Changing a minibinder against a Hymenobacter DUF4197 protein

The target is a DUF4197 domain-containing protein from Hymenobacter, possibly just one domain of it. Its site is a patch of helices and neighboring loops that mixes nonpolar, polar and charged side chains. The binder has 71 residues and two helices. All structures here are models, and every outcome is a prediction drawn from them, not a measurement.

Target sequence: MTRFRILVAVAALSLAGAHATQAQTTKKTTTTKKTTTAKKPAVKPKTTTTTKTTVKAPAPVVPTLPPLTADDANSALHEALTTSVTKAVAEASAADGFNANADIRLTTPPEAELVATTLRTLRLGALVDNFEVALNHAAEAAAGQAKPIFVNAIQGLTFSDALGLLTTREPDAATTYLHEKTEPQLRAAFTPIMQTALEQAGATRLYAEMVARYNRIPLVTKLDPSLTPYATQQTINGLFSLIASEEGRIRMNPAARTSELLSRTFGRGK

Starting binder: DIDLDDEDEDERIENRMKDKLARLIRKYLSGKGGKEIEDEIRKMHKEYVNFYYSYNERRLFRRNFRRFRRR

Computed backbone of the complex, before any changes:
Amino acid sequence: MTRFRILVAVAALSLAGAHATQAQTTKKTTTTKKTTTAKKPAVKPKTTTTTKTTVKAPAPVVPTLPPLTADDANSALHEALTTSVTKAVAEASAADGFNANADIRLTTPPEAELVATTLRTLRLGALVDNFEVALNHAAEAAAGQAKPIFVNAIQGLTFSDALGLLTTREPDAATTYLHEKTEPQLRAAFTPIMQTALEQAGATRLYAEMVARYNRIPLVTKLDPSLTPYATQQTINGLFSLIASEEGRIRMNPAARTSELLSRTFGRGK
Amino acid sequence: DIDLDDEDEDERIENRMKDKLARLIRKYLSGKGGKEIEDEIRKMHKEYVNFYYSYNERRLFRRNFRRFRRR
């Protein structure tokens, strides 16, 4: 409930900024008001008869689909996952791709919720809000570097039951399998990218300021919660959520099957 | 199928934990911060962290898969 309201508040802005200048110029030409006699070009190039195209195509040969092989299923799953990652990365790395998406938006780490709640209680909630915007911009920047990491993980992936994963009714089955087999590898590769993105977005500095203001209060517990492992995990989780959504579209919507292999393999897994 | 009511319940539980934490912090900052309130803040913080990570995967997927899981 509350998260939807935050989303609405973000909607504000695209600026019209551009515009400021009105044309101020009036034309000083003394134009004769004489109505010129417009010549009417009676231009009728006679449109000639459209040649009708005879479209009697022969009756199409109905192709018989060969049986799906394990090799076909393996190739289709790799292609579906790669397609899904490509679209997920494009969405997540766009401006506000995390920040404006309530389903994947990152919030203050739970280890720092005491910090965030205390600052909001002290009317310093703008600092928490600014941190969360910076955190999500860091996730967006890191997501822009995610495609080769995910593609490398997909290329190393083996499917113990490719036909089963291809034909299942579970809309996220291939994504779930990828997650189970590769998450530690992805986390290790993504951590240094996320560290740099957090620093460049200013999230690290804002987080340190939040914690420092909290630690000056005479509460019993001083906190020094880590940011990078949390942000890495949540960014990967958001990307997997988008990948799963795109896999579901490929399984359920023929228009999402952008290749002959995907069309031939997923279109018959009813 | 995955029970979407469980995901809504997790969200309600999370929000109640945050609200309780905020009430305890307000009581502490108003000068009523005896050791009992400090201990309760520490306990609630630990409970919140544990709850969050126990249900993190469900929170990850719940908005994207709610409608698809009904098939």
């Amino acid at each position: 409930m509350t998260r939807f309201r935050i989303l609405v508040a973000v909607a504000a802005l695209s600026l019209a900024g551009a515009h400021a200048t009105q044309a101020q110029t009036t034309k000083k030409t003394t134009t004769t008001k004489k109505t010129t006699t417009a010549k009417k070009p009676a231009v009728k190039p006679k449109t000639t008869t459209t040649t009708k195209t005879t479209v009697k195509a022969p009756a199409p040969v109905v192709p018989t689909l060969p049986p799906l092989t394990a090799d076909d299923a393996n190739s289709a799953l790799h292609e579906a996952l790669t397609t899904s990652v490509t679209k997920a990365v494009a969405e997540a790395s766009a401006a506000d791709g995390f920040n404006a998406n309530a389903d994947i938006r990152l919030t203050t780490p739970p280890e720092a919720e005491l910090v965030a709640t205390t600052l909001r209680t002290l009317r310093l909630g703008a600092l928490v809000d600014n941190f969360e915007v910076a955190l999500n911009h860091a996730a967006e920047a890191a997501a822009g570097q995610a495609k080769p990491i995910f593609v490398n993980a997909i290329q190393g992936l083996t499917f113990s039951d490719a036909l089963g994963l291809l034909t299942t009714r579970e809309p996220d089955a291939a994504t779930t399998y990828l997650h189970e087999k590769t998450e530690p590898q992805l986390r290790a590769a993504f951590t240094p990218i996320m560290q740099t993105a957090l620093e460049q977005a200013g999230a690290t500095r804002l987080y340190a300021e939040m914690v420092a203001r909290y630690n000056r209060i005479p509460l019993v517990t001083k906190l020094d919660p880590s940011l990078t492992p949390y942000a890495t995990q949540q960014t990967i989780n958001g990307l997997f959520s988008l990948i799963a959504s795109e896999e579901g579209r490929i399984r359920m919507n023929p228009a999402a099957r952008t290749s002959e292999l995907l069309s031939r393999t997923f279109g018959r897994g009813k | 199928d995955i029970d979407l009511d469980d995901e809504d319940e997790d969200e309600r539980i999370e929000n109640r934990m945050k609200d309780k934490l905020a009430r305890l912090i307000r009581k502490y900052l108003s000068g009523k911060g005896g050791k009992e309130i400090e201990d309760e803040i520490r306990k609630m913080h630990k409970e919140y962290v544990n709850f969050y990570y126990s249900y993190n995967e469900r929170r990850l997927f719940r908005r994207n898969f709610r409608r698809f899981r009904r098939r």

At the start, binder helix 1 lies along the target's E113 to L122. Helix 2 runs past the target's P110/E111 loop, then Y230, Q234 and S241. Each step changes the parent sequence, meaning the best binder so far, and is compared with it.

Step 1 is E11I/R26Y/R69L. The predicted interaction with the target is essentially unaffected. Binder position 11 makes no lasting contact either way, and Y26 rests on the target's T121 as arginine does. L69 gives up a salt bridge to the target's E170, which suggests that this pairing adds little. The parent sequence stays.

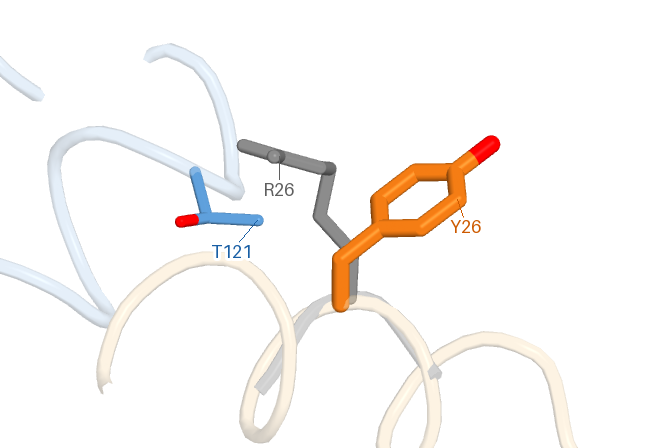
R26Y beside the target's T121, with the old side chain gray, the new one orange and target residues blue. Here and below, any dashes link polar atoms that lie close in one sampled model; some don't hold up in repeat predictions, and the text doesn't count them.

Step 2 is L29T/F65L. Predicted affinity: down. The shorter, more polar T29 loses leucine's contact with the target's L122. On helix 2, F65 lies against the target's D172 and A244, whereas L65 only grazes P171 and D172, and the binder shifts. Either loss of packing could be responsible, and neither change is kept.

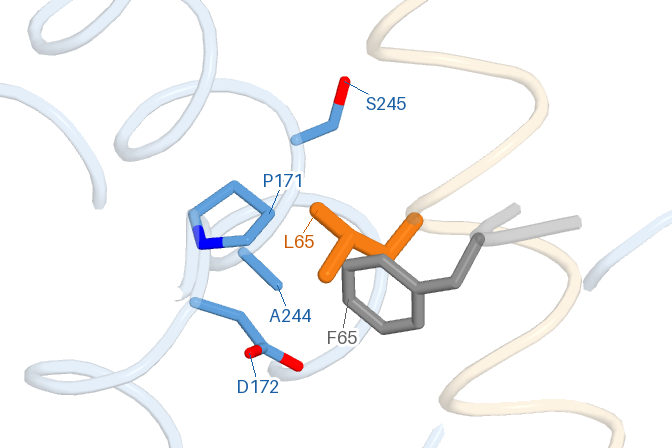
F65L with the target's P171, D172, A244 and S245.

Step 3 is Y52H/F65I. The binder is expected to end up binding far worse. Binder Y52 touches the target's P110 and Y230 and hydrogen bonds to the latter. H52 stays with P110, bonding to its backbone, but no longer reaches Y230, while I65 loses contact altogether. The binder moves, bringing its I41 against the target's L219, which apparently cannot make up for those losses. Both changes are dropped.

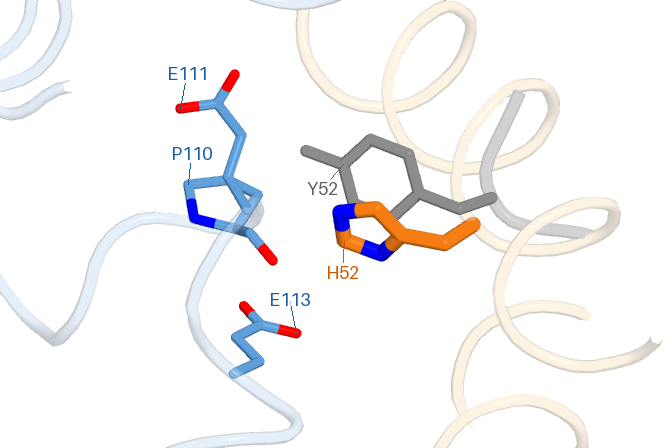
Y52H with the target's P110, E111 and E113, the old binder overlaid on the new pose.

Step 4 is Y52W/R71Q. Modeled binding is stronger. W52 gives up the hydrogen bond to the target's Y230 but spans P110, Y230 and Q234. Terminal Q71 just brushes the target's R249, and as the binder resettles, its H45 gains a bond to the backbone of target L114. The broad indole ring is the likelier cause, though it is not tested alone. This variant becomes the parent sequence.

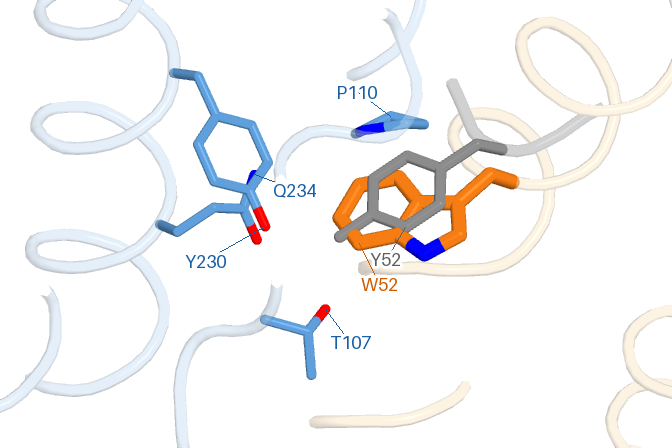
Y52W with the target's T107, P110, Y230 and Q234.

Step 5 is L29H/I41W/Y53W. The predicted interaction suffers badly, and the variant cannot be placed reliably. In the parent sequence, L29 meets the target's L122, I41 meets L114, and Y53 lies on P110 and E111 with a hydrogen bond to E111. A polar ring and two bulky indoles may disrupt these fits, but there are no new contacts to check. The changes are discarded.

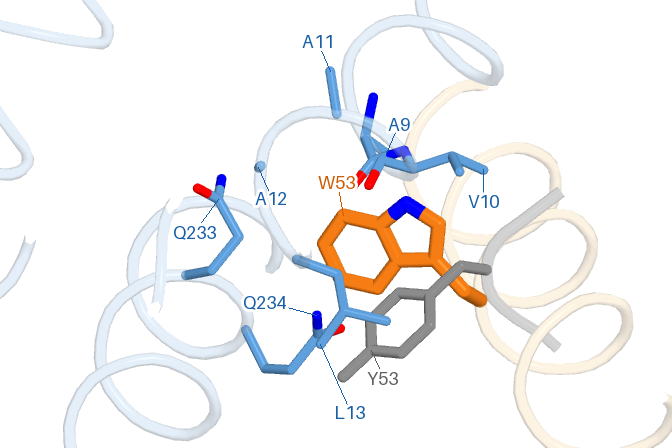
Y53W overlaid on the earlier design's pose, with the target's A9 to L13, Q233 and Q234.

Step 6 is R42N/V49T/N64E. Predicted affinity: about level. Binder position 42 remains marginal near the target's T221. T49 keeps valine's contacts with the target's P110 and E111 and adds a bond to the P110 backbone. E64 turns a faint contact into a hydrogen bond with the target's S241. The new bonds bring no net gain, perhaps because they replace bonds to water, and the parent sequence stands.

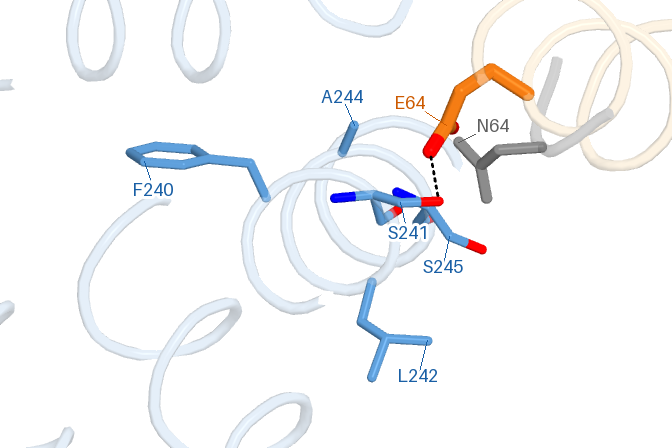
N64E with the target's F240, S241, L242, A244 and S245.

Step 7 is D1E/L21A/H45F. The binder is predicted to bind far worse, and no trustworthy placement emerges. Binder D1 has no regular partner, but L21 and H45 both touch the target's L114, and H45 bonds to the backbone of P110, E111 and L114. Alanine removes nonpolar surface and phenylalanine's ring cannot form those bonds, so both are suspects. Nothing is carried forward.

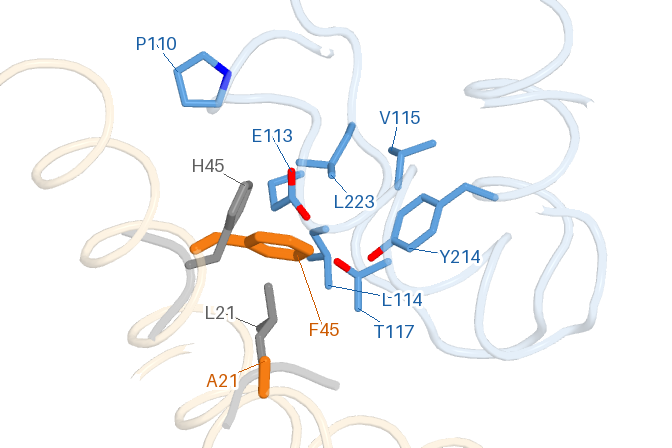
H45F and L21A overlaid on the earlier design's pose, with target residues including P110, E113, L114 and T117.

Step 8 is Y55S/L60F. Computed binding is about the same. Binder position 55 stays clear of the target. F60 keeps leucine's contact with the target's N237 and trades I104 for F240, which looks like an even exchange of nonpolar partners. The parent sequence is retained.

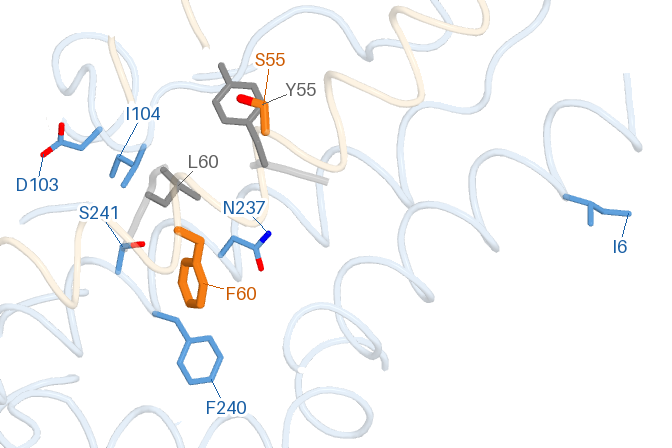
L60F and Y55S with target residues including I104, N237 and F240.

Step 9 is I25V/H45Q/N64A. The predicted interaction benefits. V25 keeps the target's T118 and T121 but releases L114 and T117. The amide of Q45 preserves histidine's bonds to the backbone of target P110, E111 and L114. A64 sits against the target's S241, and its backbone bonds to S245. As the binder shifts, its L21 gains the target's E113 and its R67 bonds to S241, while its R26 eases off T121. Smaller side chains may let the helices seat better, although no single change can be credited. All three enter the parent sequence.

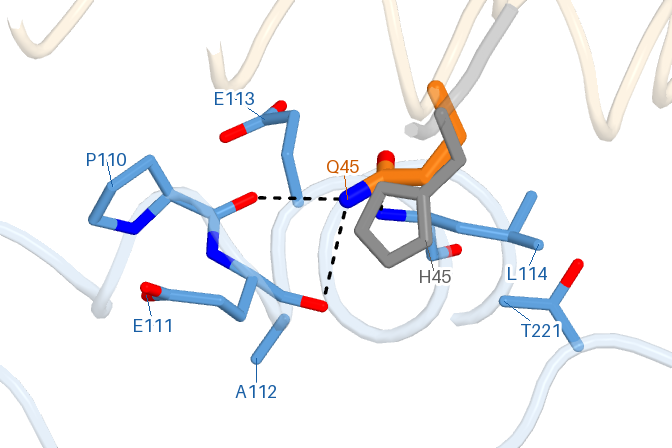
H45Q with the target's P110 to L114 and T221.

Step 10 is E7D/V25I/A64N. Predicted affinity: down. Binder position 7 has no partner before or after. I25 regains the target's L114 and T117, and binder R26 returns to T121. However, N64 lacks the backbone bond to the target's S245, and binder R67 loses its bonds to S241 and S245. This suggests that Q45 alone does not account for the previous gain. V25 and A64 stay, as does E7.

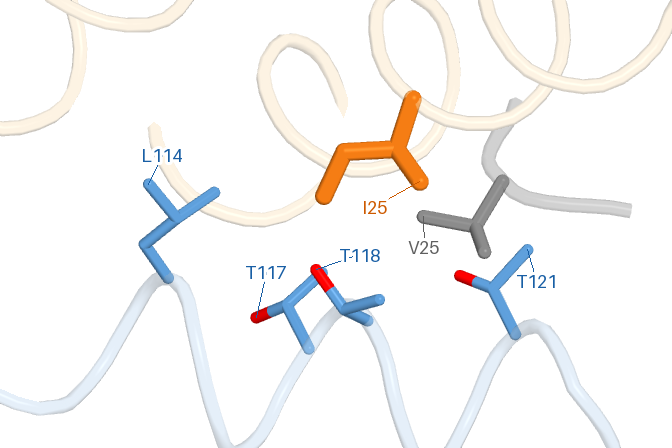
V25I with the target's L114, T117, T118 and T121.

Step 11 is R26K/F61M. The binder is expected to bind about as well as before. K26, like arginine, only skims the target's T121. M61 adds faint contact with the target's D172 and A244, and binder F65 settles against D172. These peripheral contacts seem to count for little, and the parent sequence is unchanged.

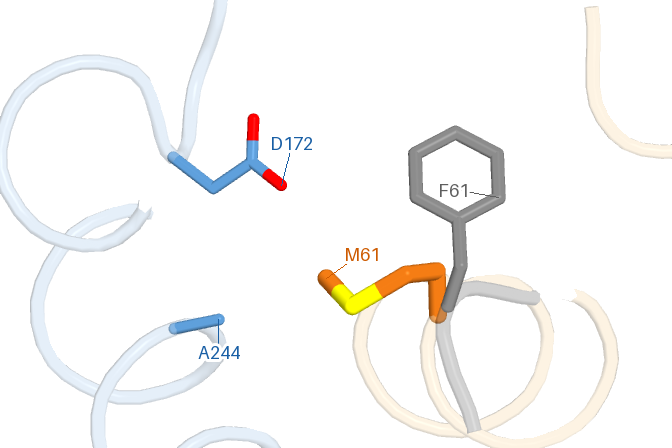
F61M with the target's D172 and A244, the old binder overlaid on the new pose.

Step 12 is S30A/F61K/F68R. Modeled binding is much the same. Binder position 30 remains free, and K61 grazes the target's D172 and T176. R68 keeps phenylalanine's contacts with the target's P171, G248 and M252 but not S245, so its long side chain may stand in for the ring. Binder R63 loses a bond to the backbone of target D103. The changes are not adopted.

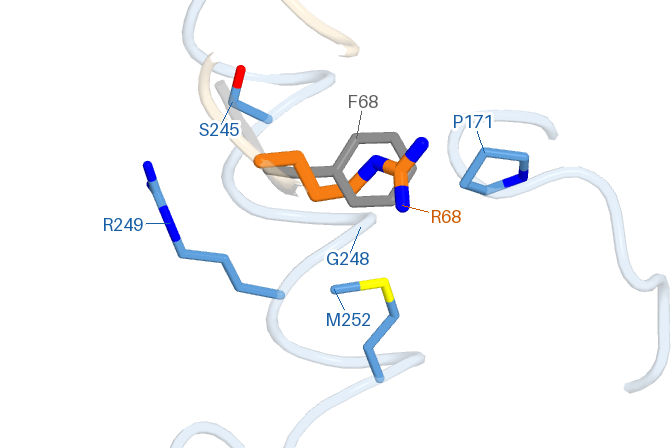
F68R with the target's P171, S245, G248, R249 and M252.

Step 13 is L21F/F65V. The predicted interaction suffers. F21 retains the target's E113 and L114 but loses T117, and binder Q45 no longer rests against L114. V65 loses an already faint contact with the target's P171. A rigid ring may fit position 21 less well than leucine, though V65 could share the blame. Both are set aside.

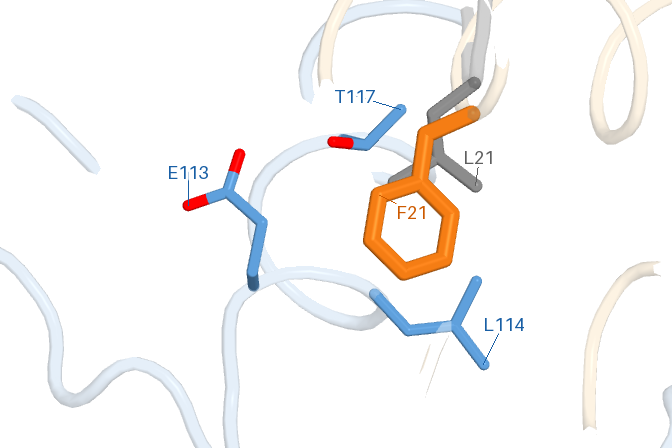
L21F with the target's E113, L114 and T117.

Step 14 is K18R/L21S. Predicted affinity: down. R18 upgrades lysine's contact with the target's E113 to a salt bridge, but small, polar S21 leaves E113 and L114 and scarcely reaches T117. Binder Q45 and R63 lose their bonds to the backbone of target L114 and D103, respectively. The missing leucine probably outweighs the new charge pair, and the parent sequence holds.

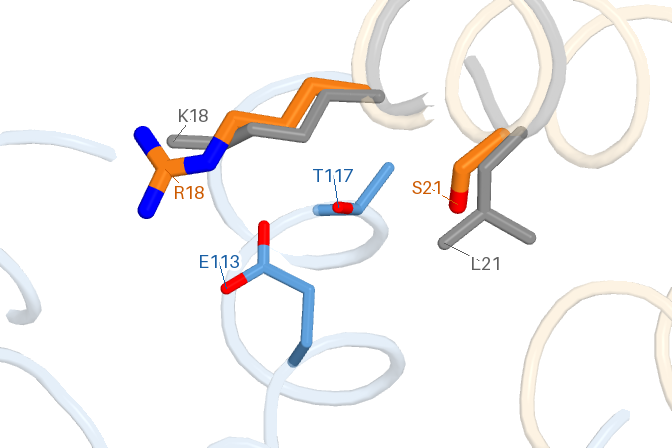
L21S and K18R with the target's E113 and T117, the old binder overlaid on the new pose.

Step 15 is V25I/Q45L/E57H. The binder is predicted to end up binding worse. I25 recovers the target's L114 and T117 but loses T121. L45 still touches the target's L114, yet its hydrocarbon side chain cannot replace glutamine's backbone bonds. H57 leaves the target's L7 for a glancing contact with H179. The lost bonds are a plausible cause, though I25 also appears in the weaker step 10. These changes are not kept.

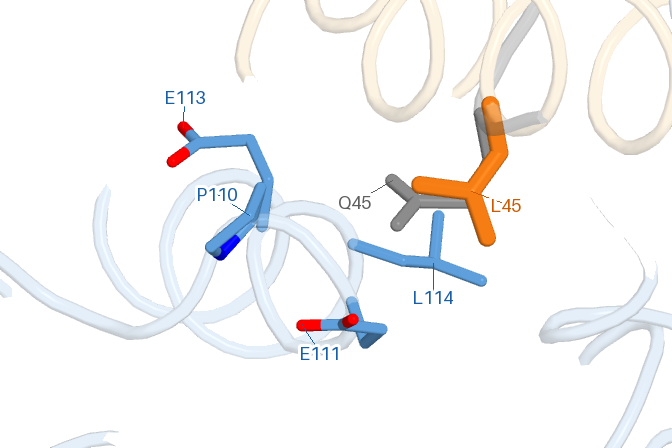
Q45L with the target's P110, E111, E113 and L114, the old binder overlaid on the new pose.

The best design overall comes from step 9 and carries I25V/H45Q/Y52W/N64A/R71Q. It is predicted to bind better than the start, with a confidently modeled interface.

Final binder: DIDLDDEDEDERIENRMKDKLARLVRKYLSGKGGKEIEDEIRKMQKEYVNFWYSYNERRLFRRAFRRFRRQ

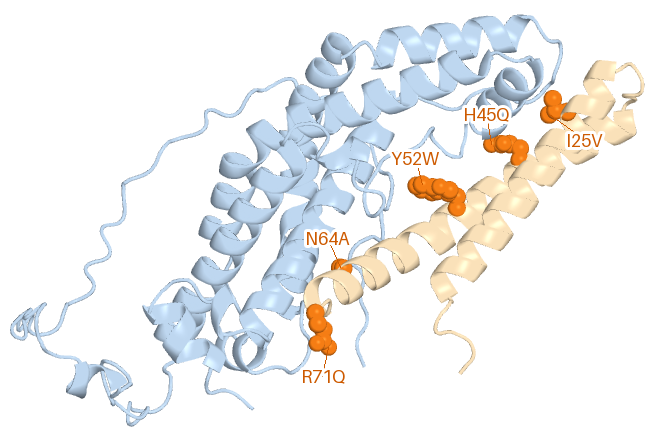
The whole final complex, with the target pale blue, the binder pale orange and side chains that differ from the start as orange spheres.

The predictions favor moderate-sized nonpolar side chains on binder helix 1: leucine at 21 against the target's E113, L114 and T117, valine at 25 against T118 and T121, and leucine at 29 against L122. On helix 2, they favor glutamine or histidine at 45 to bond with the target's backbone around P110 to L114. They also favor a broad aromatic at 52 spanning the target's P110, Y230 and Q234, with binder I41 and Y53 retained. A small residue at 64 accompanies the hydrogen bonds from binder R67 to the target's S241 and S245, while binder R63 pairs with D103.

Binder positions 26, 55, 60, 61 and 68 appear tolerant, and extra polar contacts do not reliably help. Since changes always come in groups, the cautions are inferences. The predictions argue against shrinking or enlarging binder L21, placing polar residues at 29, making 45 nonpolar, putting histidine at 52, introducing tryptophan at 41 and 53, or replacing F65 with a smaller aliphatic residue.